# An antibody Fv against a methionine-rich face of a putative sterol carrier protein

The surface this antibody covers, on a putative sterol carrier protein from Cytophagales, is mostly helical and unusually rich in methionine. Lysines, a glutamate and an asparagine form a polar rim around the hydrophobic patch. All the structures and binding effects described here are computed, and none has been measured.

Target: MSLESFTERVKKVVGTDSGLGKSVKFDLKGEGVVFVDATQVPNVISHEDKEADCTVKISEENANKMIDGDLNLMAAYMTGKVKVNGDMEMAMKVVQLIARRVKEGNI

Starting Fv: VH: EVQLVQSGAEVKKPGASVKVSCKASGYTSREVLYHWVRQAPGQGLEWIGYILPLIDITTYRRKFQGRVTMTADTSTSTVYMELSSLRSEDTAVYYCARTELFTPLINAFDYWGQGTLVTVSS VL: DVQVTQSPSSLSASVGDRVTITCRSSQSLLEEDEIISISWYLHKPGKAPQLLIYEVSNRASGVPDRFSGSGSGTDFTLTISSLQPEDFATYYCQQLYAESVTFGQGTKVEIK

Structure prediction before any mutation:
């Protein structure tokens, strides 16, 4: 999976307005960054590696499992497969957003 | 001081359901998982599952999937575990326990309730 | 699915003895970034379990220095360096693997 492929999937999860209200950065551990600026509508997605309100470090493989709905995010966090820094309430909102999108079949 | 106080002992017949409560006090953090663990007579500890009330996420051990439901009432700081279709082998002491997220103790149960004996007999 | 086996199932020891309890996971599995998550609990009749050790080797708050944990891979150890009268109890190890928490079957420590 490439950064570009993951970025397109994140765009589908986020939509025009994710409702997150803050910024979140997915750090693919040396494979690049997907930065979501949800302080604007439409939400803006870029690859700029800058400070975000919440940073999620995750391998590319586990990021794909997350989007596929094949990764239990709480278990992944507890086992270290996913690392989170910054605004922890934002992290929880991201979990809810992904779960909702997977349930809806939008990704 | 952190406390988890559980509801009292229950006696049930096979086929019935039981709902055990666990009321939390002594802390304000809402980033807490509540686990349920049971111990049948003469047996070891058996994990049932957890609930994260903040965002209403549950995970159940596969053995209990379909028979267990965990819920929370955040206004009263209380979590519940309901076990249905009870059998004699469900006789056990049921404990609630907590894990505080975003700490080094994220995989440990640092505080436990006093336990609730559920007896299933005809 | 994953089993965690403790050894021995029970033991008798005297005050002052060094006691070692082992915990073996049926699954050795860490992907490079995963945390090894073994915890140890003390459980006495009529009381709730008490956390002793988390993340293999860290003592929980208020736990005496005589308790220590070690191990890696599939094999983990709880050691009581000098057994005290209050240490008779059943000890459990705990592992998180995939989405499930698993406890060992327990080790009963009896004081002679």
């Amino acid at each position: 999976m490439s950064l570009e492929s993951f970025t397109e999937r994140v765009k589908k999860v986020v939509g025009t307005d994710s409702g997150l209200g803050k910024s979140v950065k997915f750090d693919l551990k040396g494979e690049g960054v997907v930065f979501v600026d949800a302080t604007q509508v439409p939400n803006v997605i870029s690859h700029e590696d800058k400070e975000a309100d919440c940073t999620v470090k995750i391998s590319e493989e586990n990021a794909n499992k997350m989007i596929d709905g094949d990764l239990n995010l709480m278990a992944a966090y507890m086992t270290g497969k996913v690392k989170v820094n910054g605004d922890m309430e934002m992290a929880m909102k991201v979990v809810q957003l992904i779960a909702r999108r997977v349930k809806e079949g939008n990704i | 001081e952190v406390q988890l106080v559980q509801s009292g002992a229950e006696v049930k017949k096979p086929g019935a359901s039981v709902k055990v409560s666990c009321k939390a006090s002594g802390y304000t953090s809402r980033e807490v998982l509540y686990h349920w663990v049971r111990q049948a007579p003469g047996q070891g500890l058996e994990w049932i599952g957890y609930i994260l009330p903040l965002i209403d996420i549950t995970t159940y051990r596969r053995k209990f999937q379909g028979r267990v439901t965990m819920t929370a009432d955040t206004s009263t700081s209380t979590v519940y575990m309901e076990l249905s279709s009870l059998r004699s082998e469900d006789t056990a002491v049921y404990y609630c326990a907590r894990t505080e997220l975003f700490t080094p103790l994220i995989n440990a149960f640092d505080y436990w309730g006093q336990g609730t004996l559920v007896t299933v007999s005809s | 699915d994953v089993q965690v086996t403790q050894s021995p199932s029970s033991l008798s020891a005297s005050v002052g003895d060094r006691v070692t309890i082992t915990c073996r996971s049926s699954q050795s599995l860490l992907e490079e970034d995963e945390i090894i998550s073994i915890s140890w609990y003390l459980h006495k009749p009529g009381k709730a379990p008490q956390l002793l050790i988390y993340e293999v080797s860290n003592r929980a708050s208020g736990v005496p220095d005589r308790f220590s944990g070690s191990g890696s891979g599939t094999d983990f150890t709880l050691t009581i360096s000098s057994l005290q009268p209050e240490d008779f109890a059943t000890y459990y190890c705990q592992q998180l693997y995939a989405e499930s928490v698993t406890f060992g079957q327990g080790t009963k420590v009896e004081i002679k």

Numbering is sequential along each chain, with no antibody scheme applied. Antibody residues are marked heavy-chain or light-chain. Each design makes one swap in the parent sequence, meaning the best-ranked sequence up to that point.

## 1. Heavy-chain L52→H

Swap in heavy-chain L52→H and the Fv is predicted to bind about like the parent sequence. This CDR-H2 leucine rests against target M74, whereas the more polar histidine only grazes M74 and M92. Heavy-chain L33 picks up contact with M74, which may compensate, although heavy-chain N107 loses its packing against target M78. The leucine stays.

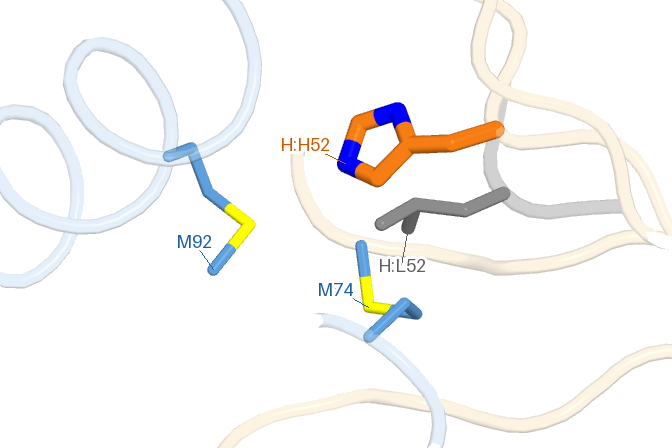
Heavy-chain L52→H beside target M74 and M92, with the old side chain in gray, the new one in orange and target residues in blue. In every panel, a dashed line is a polar contact in that particular model; the text goes by what most predictions agree on, which may be fewer bonds.

## 2. Heavy-chain T59→Q

Upon heavy-chain T59→Q, the complex is expected to form about as readily as before. The CDR-H2 threonine hydrogen-bonds to N72, in a target loop, and the longer glutamine does the same. Keeping that bond may be what matters, since the accompanying loss of contact between heavy-chain L101 and target M74 has no evident cost. The parent sequence keeps threonine.

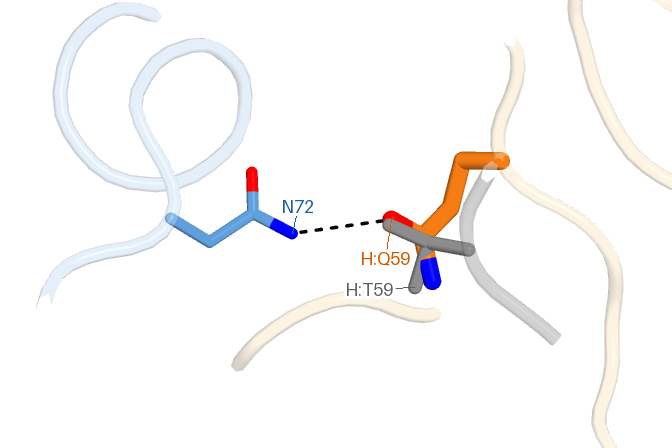
Heavy-chain T59→Q beside target N72.

## 3. Heavy-chain E31→Y

Here heavy-chain E31→Y raises predicted binding by a large margin. The CDR-H1 glutamate hardly reaches target M88, while tyrosine lies against M92. Elsewhere, heavy-chain Y50 gains a hydrogen bond to target N72.

A carboxylate is costly to desolvate and gets little back from methionine, whereas an aromatic ring offers a broad face to the polarizable sulfur and its flanking carbons. That better match probably underlies the gain. Tyrosine is carried forward.

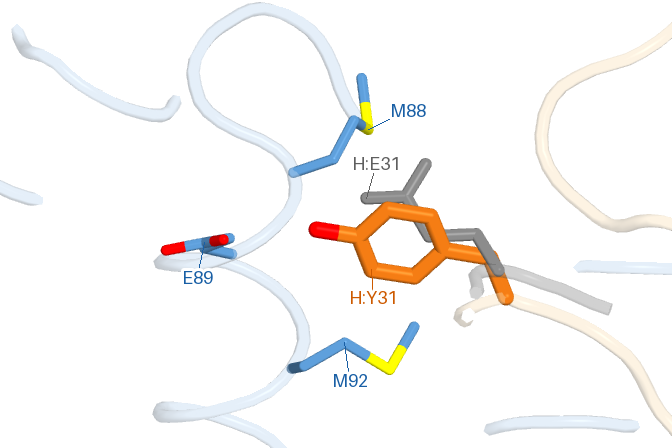
Heavy-chain E31→Y with target M88, E89 and M92.

## 4. Heavy-chain Y31→F

Swap in heavy-chain Y31→F and modelled binding ends up level with the new parent sequence. Tyrosine contacts target M92, and phenylalanine settles against M88, E89 and M92. Removing the hydroxyl makes little difference, which suggests that the ring is the useful part. Tyrosine remains.

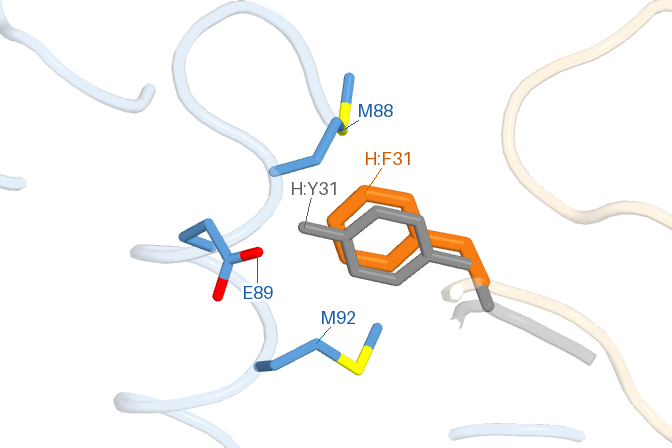
Heavy-chain Y31→F with target M88, E89 and M92.

## 5. Light-chain A98→D

Upon light-chain A98→D, the complex is predicted to form more readily. This CDR-L3 alanine only brushes target A75 and T79, and aspartate adds an equally marginal approach to K81. Meanwhile light-chain E34 loses its salt bridge to that lysine.

The contacts do not explain the improvement. An extra negative charge near target K81 could help at longer range, but that is an inference. Aspartate joins the parent sequence.

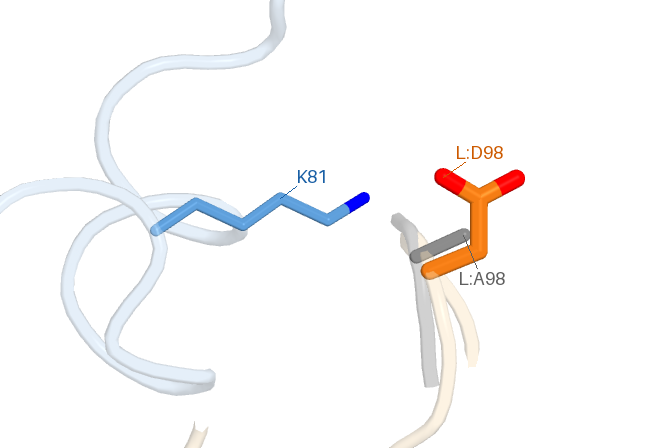
Light-chain A98→D near target K81.

## 6. Light-chain V101→F

Here light-chain V101→F raises computed binding. Valine at this CDR-L3 position makes no consistent contact with the target, but phenylalanine reaches M78. That helical methionine is already surrounded by heavy-chain L33, Y50 and I106 and light-chain L96, so the ring plausibly fills a gap in a pocket shared by the two chains. The swap is kept.

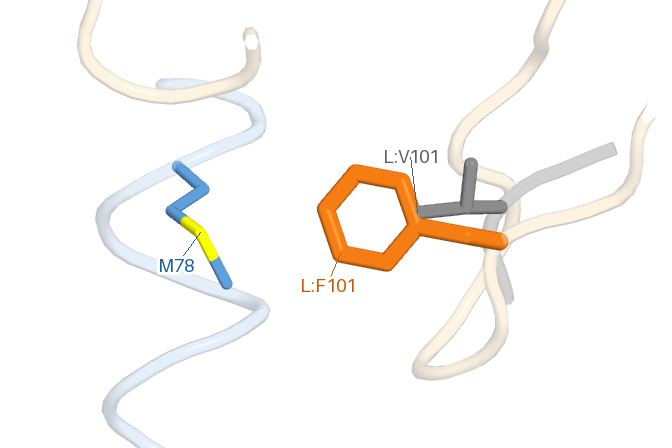
Light-chain V101→F beside target M78.

## 7. Light-chain F101→L

Swap in light-chain F101→L and the Fv ends up a weaker binder in the prediction. Leucine, like valine before it, fails to hold the contact that phenylalanine makes with target M78, so hydrophobicity without reach seems insufficient. Light-chain D98 gains a salt bridge to target K81, while heavy-chain Y31 loses a hydrogen bond that it makes to the backbone of target E89 in the parent sequence. Phenylalanine stays.

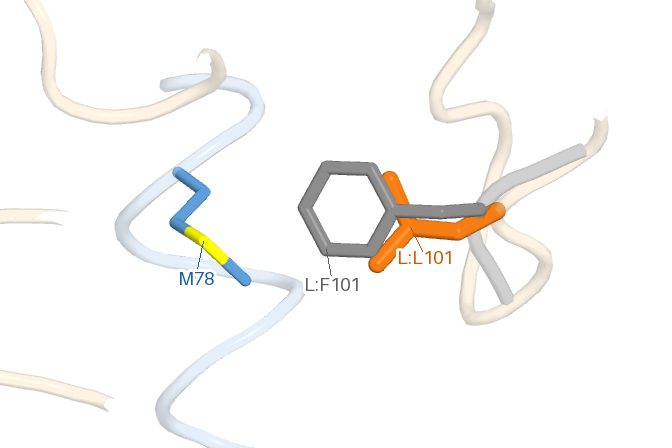
Light-chain F101→L beside target M78.

## 8. Heavy-chain Y31→F

Upon heavy-chain Y31→F, now with both light-chain swaps present, the modelled complex forms about as readily as with tyrosine. In this background tyrosine touches target M88 and M92 and bonds to the E89 backbone. Phenylalanine cannot make that bond but lies against all three residues.

The hydrogen bond therefore looks dispensable, and its disappearance alone is a poor explanation for a drop elsewhere. The parent sequence is unchanged.

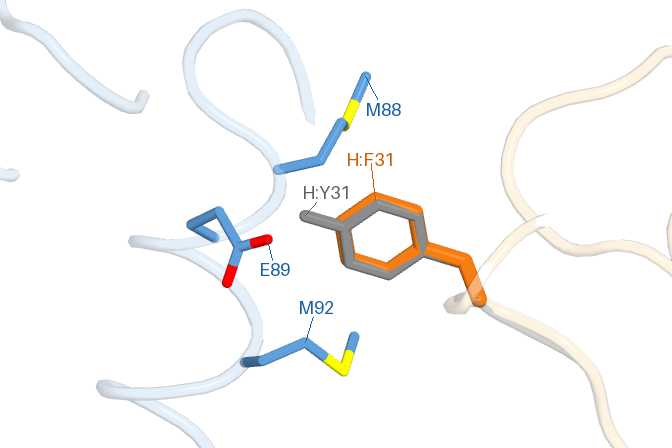
Heavy-chain Y31→F among target M88, E89 and M92.

## 9. Heavy-chain L33→W

Here heavy-chain L33→W sharply lowers predicted binding. The CDR-H1 leucine sits against target M78, while tryptophan contacts M74 instead. Heavy-chain Y50 also comes off M78, heavy-chain F102 loses its backbone hydrogen bond to target Y77, and heavy-chain Y31 loses its bond to target E89.

New contacts do appear: heavy-chain T99 meets target M78, heavy-chain L105 meets Y77, and heavy-chain R30 forms a salt bridge with E89. Such widespread rearrangement suggests that the indole is too bulky and distorts the pocket around M78. Leucine is retained.

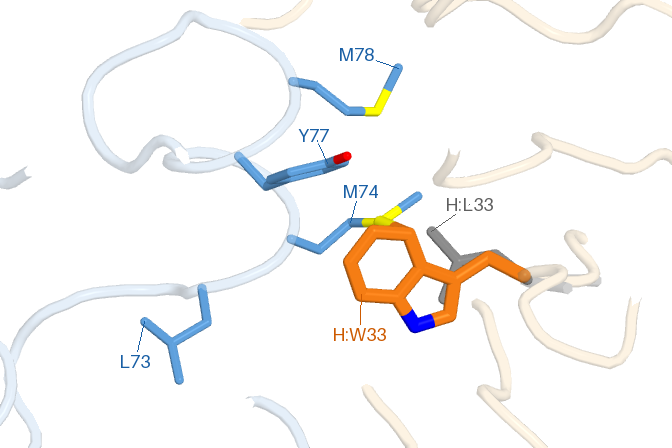
Heavy-chain L33→W with target L73, M74, Y77 and M78.

## 10. Light-chain F101→W

Swap in light-chain F101→W and the Fv is expected to be a far weaker binder. Tryptophan still reaches target M78, but heavy-chain Y50 loses contact with that methionine, heavy-chain L101 leaves target Y77, and the bond from heavy-chain Y31 to target E89 goes.

The larger ring probably crowds its neighbours. With valine and leucine apparently too small, this position seems to have a narrow size window, and phenylalanine stays.

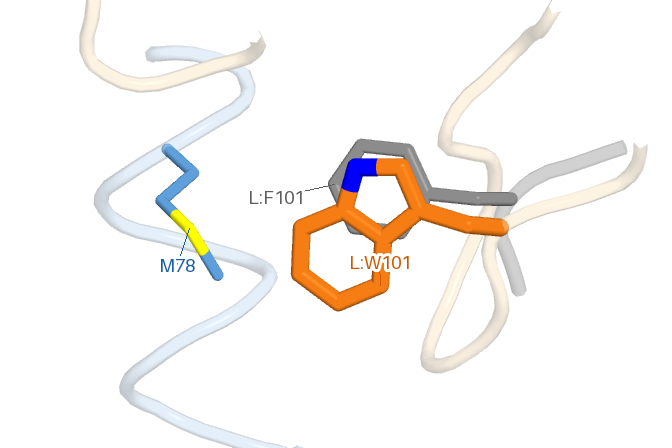
Light-chain F101→W beside target M78.

## 11. Heavy-chain F102→W

Upon heavy-chain F102→W, the complex is computed to form about as readily. Both CDR-H3 residues make the backbone hydrogen bond to target Y77 and nestle against Y77, V84 and M88. Tryptophan trades target M92 for A91, and heavy-chain Y31 loses its hydrogen bond. This site, where target helices meet a strand, appears to have room for an indole without rewarding it. The swap is not carried forward.

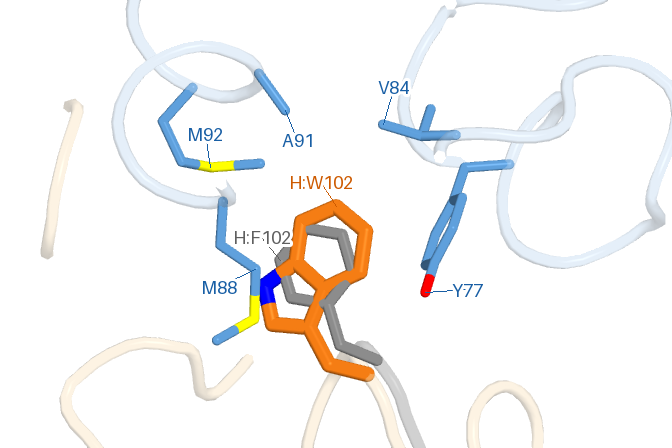
Heavy-chain F102→W with target Y77, V84, M88, A91 and M92.

## 12. Heavy-chain L54→V

Here heavy-chain L54→V keeps predicted binding steady. Leucine and valine both contact target M92 from CDR-H2, and the only loss elsewhere is again the heavy-chain Y31 hydrogen bond. A shorter aliphatic side chain seems to cover this methionine adequately. Leucine remains in the parent sequence.

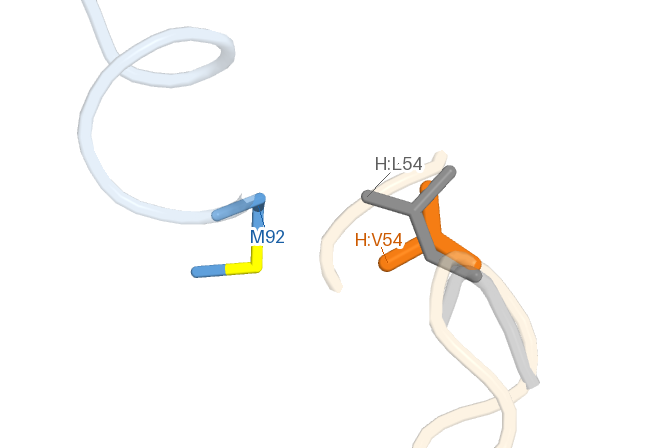
Heavy-chain L54→V beside target M92.

## 13. Heavy-chain L101→Y

Swap in heavy-chain L101→Y and the modelled Fv binds more weakly. The CDR-H3 leucine leans on target Y77, whereas tyrosine reaches M74 and M92. Heavy-chain Y31 loses its packing against both target M88 and M92, along with its hydrogen bond.

The two tyrosines may be competing for the same surface. Added contacts from heavy-chain L33 to target M74 and from heavy-chain N107 to M78 apparently cannot make up for that, and leucine stays.

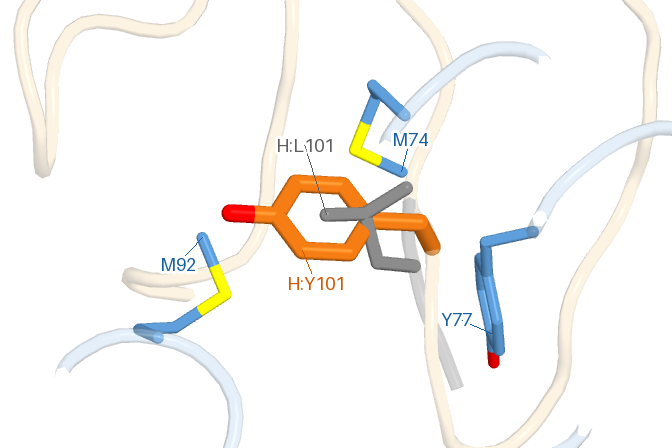
Heavy-chain L101→Y with target M74, Y77 and M92.

## 14. Heavy-chain I57→K

Upon heavy-chain I57→K, the complex is predicted to form less readily. The CDR-H2 isoleucine only skims target M74 and V95, and lysine skims M74 alone. The larger changes are nearby, where heavy-chain L33, Y50 and I55 lose contact with target M78, M74 and V95, respectively.

Across the interface, light-chain D33 gains packing with target T79 and a salt bridge to K81, and light-chain E34 pairs with target K29. One reading is that a charge at the hydrophobic edge tips the Fv toward its light-chain side, at a net cost. Isoleucine is kept.

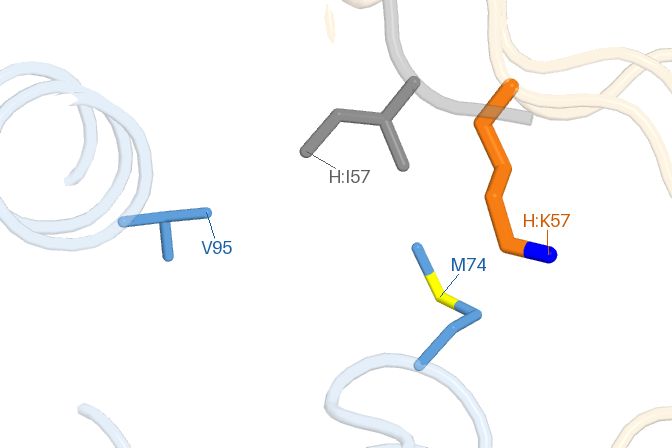
Heavy-chain I57→K near target M74 and V95.

## 15. Heavy-chain Y50→R

Here heavy-chain Y50→R greatly lowers computed binding. The CDR-H2 tyrosine hydrogen-bonds to target N72 while spanning M74 and M78. Arginine keeps the bond and the M78 contact but gives up M74. The hydrogen bonds from heavy-chain F102 to target Y77 and from heavy-chain Y31 to target E89 also disappear, though heavy-chain R30 gains a salt bridge to E89.

The likely problem is a flexible, charged side chain where a rigid ring suits the methionines. Tyrosine stays.

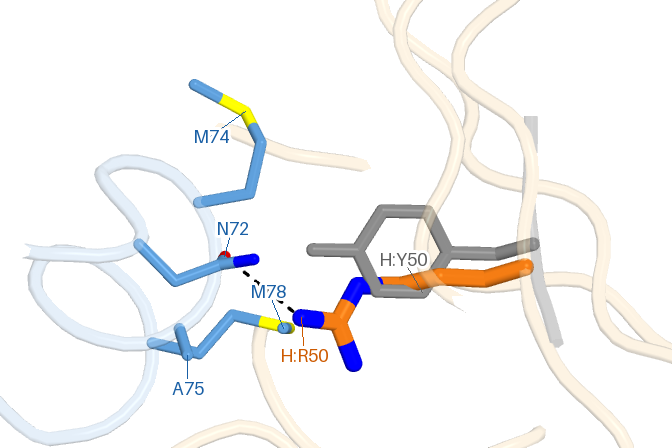
Heavy-chain Y50→R with target N72, M74, A75 and M78.

## What this target wants from a binder

The best-ranked sequence is design 6, which combines heavy-chain E31→Y with light-chain A98→D and V101→F. It is predicted to bind far better than the starting Fv, and its interface is modelled with confidence.

Final Fv: VH: EVQLVQSGAEVKKPGASVKVSCKASGYTSRYVLYHWVRQAPGQGLEWIGYILPLIDITTYRRKFQGRVTMTADTSTSTVYMELSSLRSEDTAVYYCARTELFTPLINAFDYWGQGTLVTVSS VL: DVQVTQSPSSLSASVGDRVTITCRSSQSLLEEDEIISISWYLHKPGKAPQLLIYEVSNRASGVPDRFSGSGSGTDFTLTISSLQPEDFATYYCQQLYDESFTFGQGTKVEIK

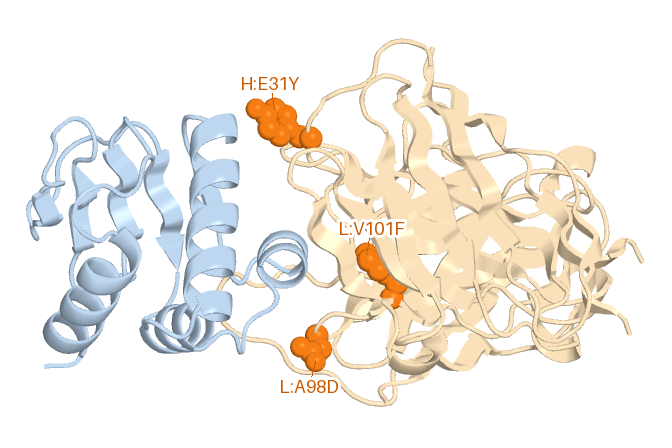
The final complex, with the target in pale blue, the Fv in pale orange and the side chains that differ from the start as orange spheres.

The predictions favor a close-fitting, largely hydrophobic pocket around target M78, built from heavy-chain L33, Y50 and I106 and light-chain L96 and F101. Size appears decisive there: phenylalanine beats both smaller and larger residues at light-chain 101, and leucine is much preferred to tryptophan at heavy-chain 33.

Over target Y77, M88 and M92, the predictions are more permissive. They favor tyrosine or phenylalanine at heavy-chain 31, and accept phenylalanine or tryptophan at heavy-chain 102 and leucine or valine at heavy-chain 54. At the rim, either threonine or glutamine at heavy-chain 59 can bond to target N72. Light-chain D33 and E34, neither of them varied, pair with target K29 and K81, and aspartate is favored over alanine at light-chain 98 for reasons that remain uncertain.

The predictions argue against charge beside the methionines, as with glutamate at heavy-chain 31, arginine at heavy-chain 50 or lysine at heavy-chain 57. They also disfavor bulk that seems to displace a well-seated neighbour, whether tryptophan in the M78 pocket or tyrosine at heavy-chain 101. In these models, extra salt bridges at the rim do not make up for disturbed packing at the centre.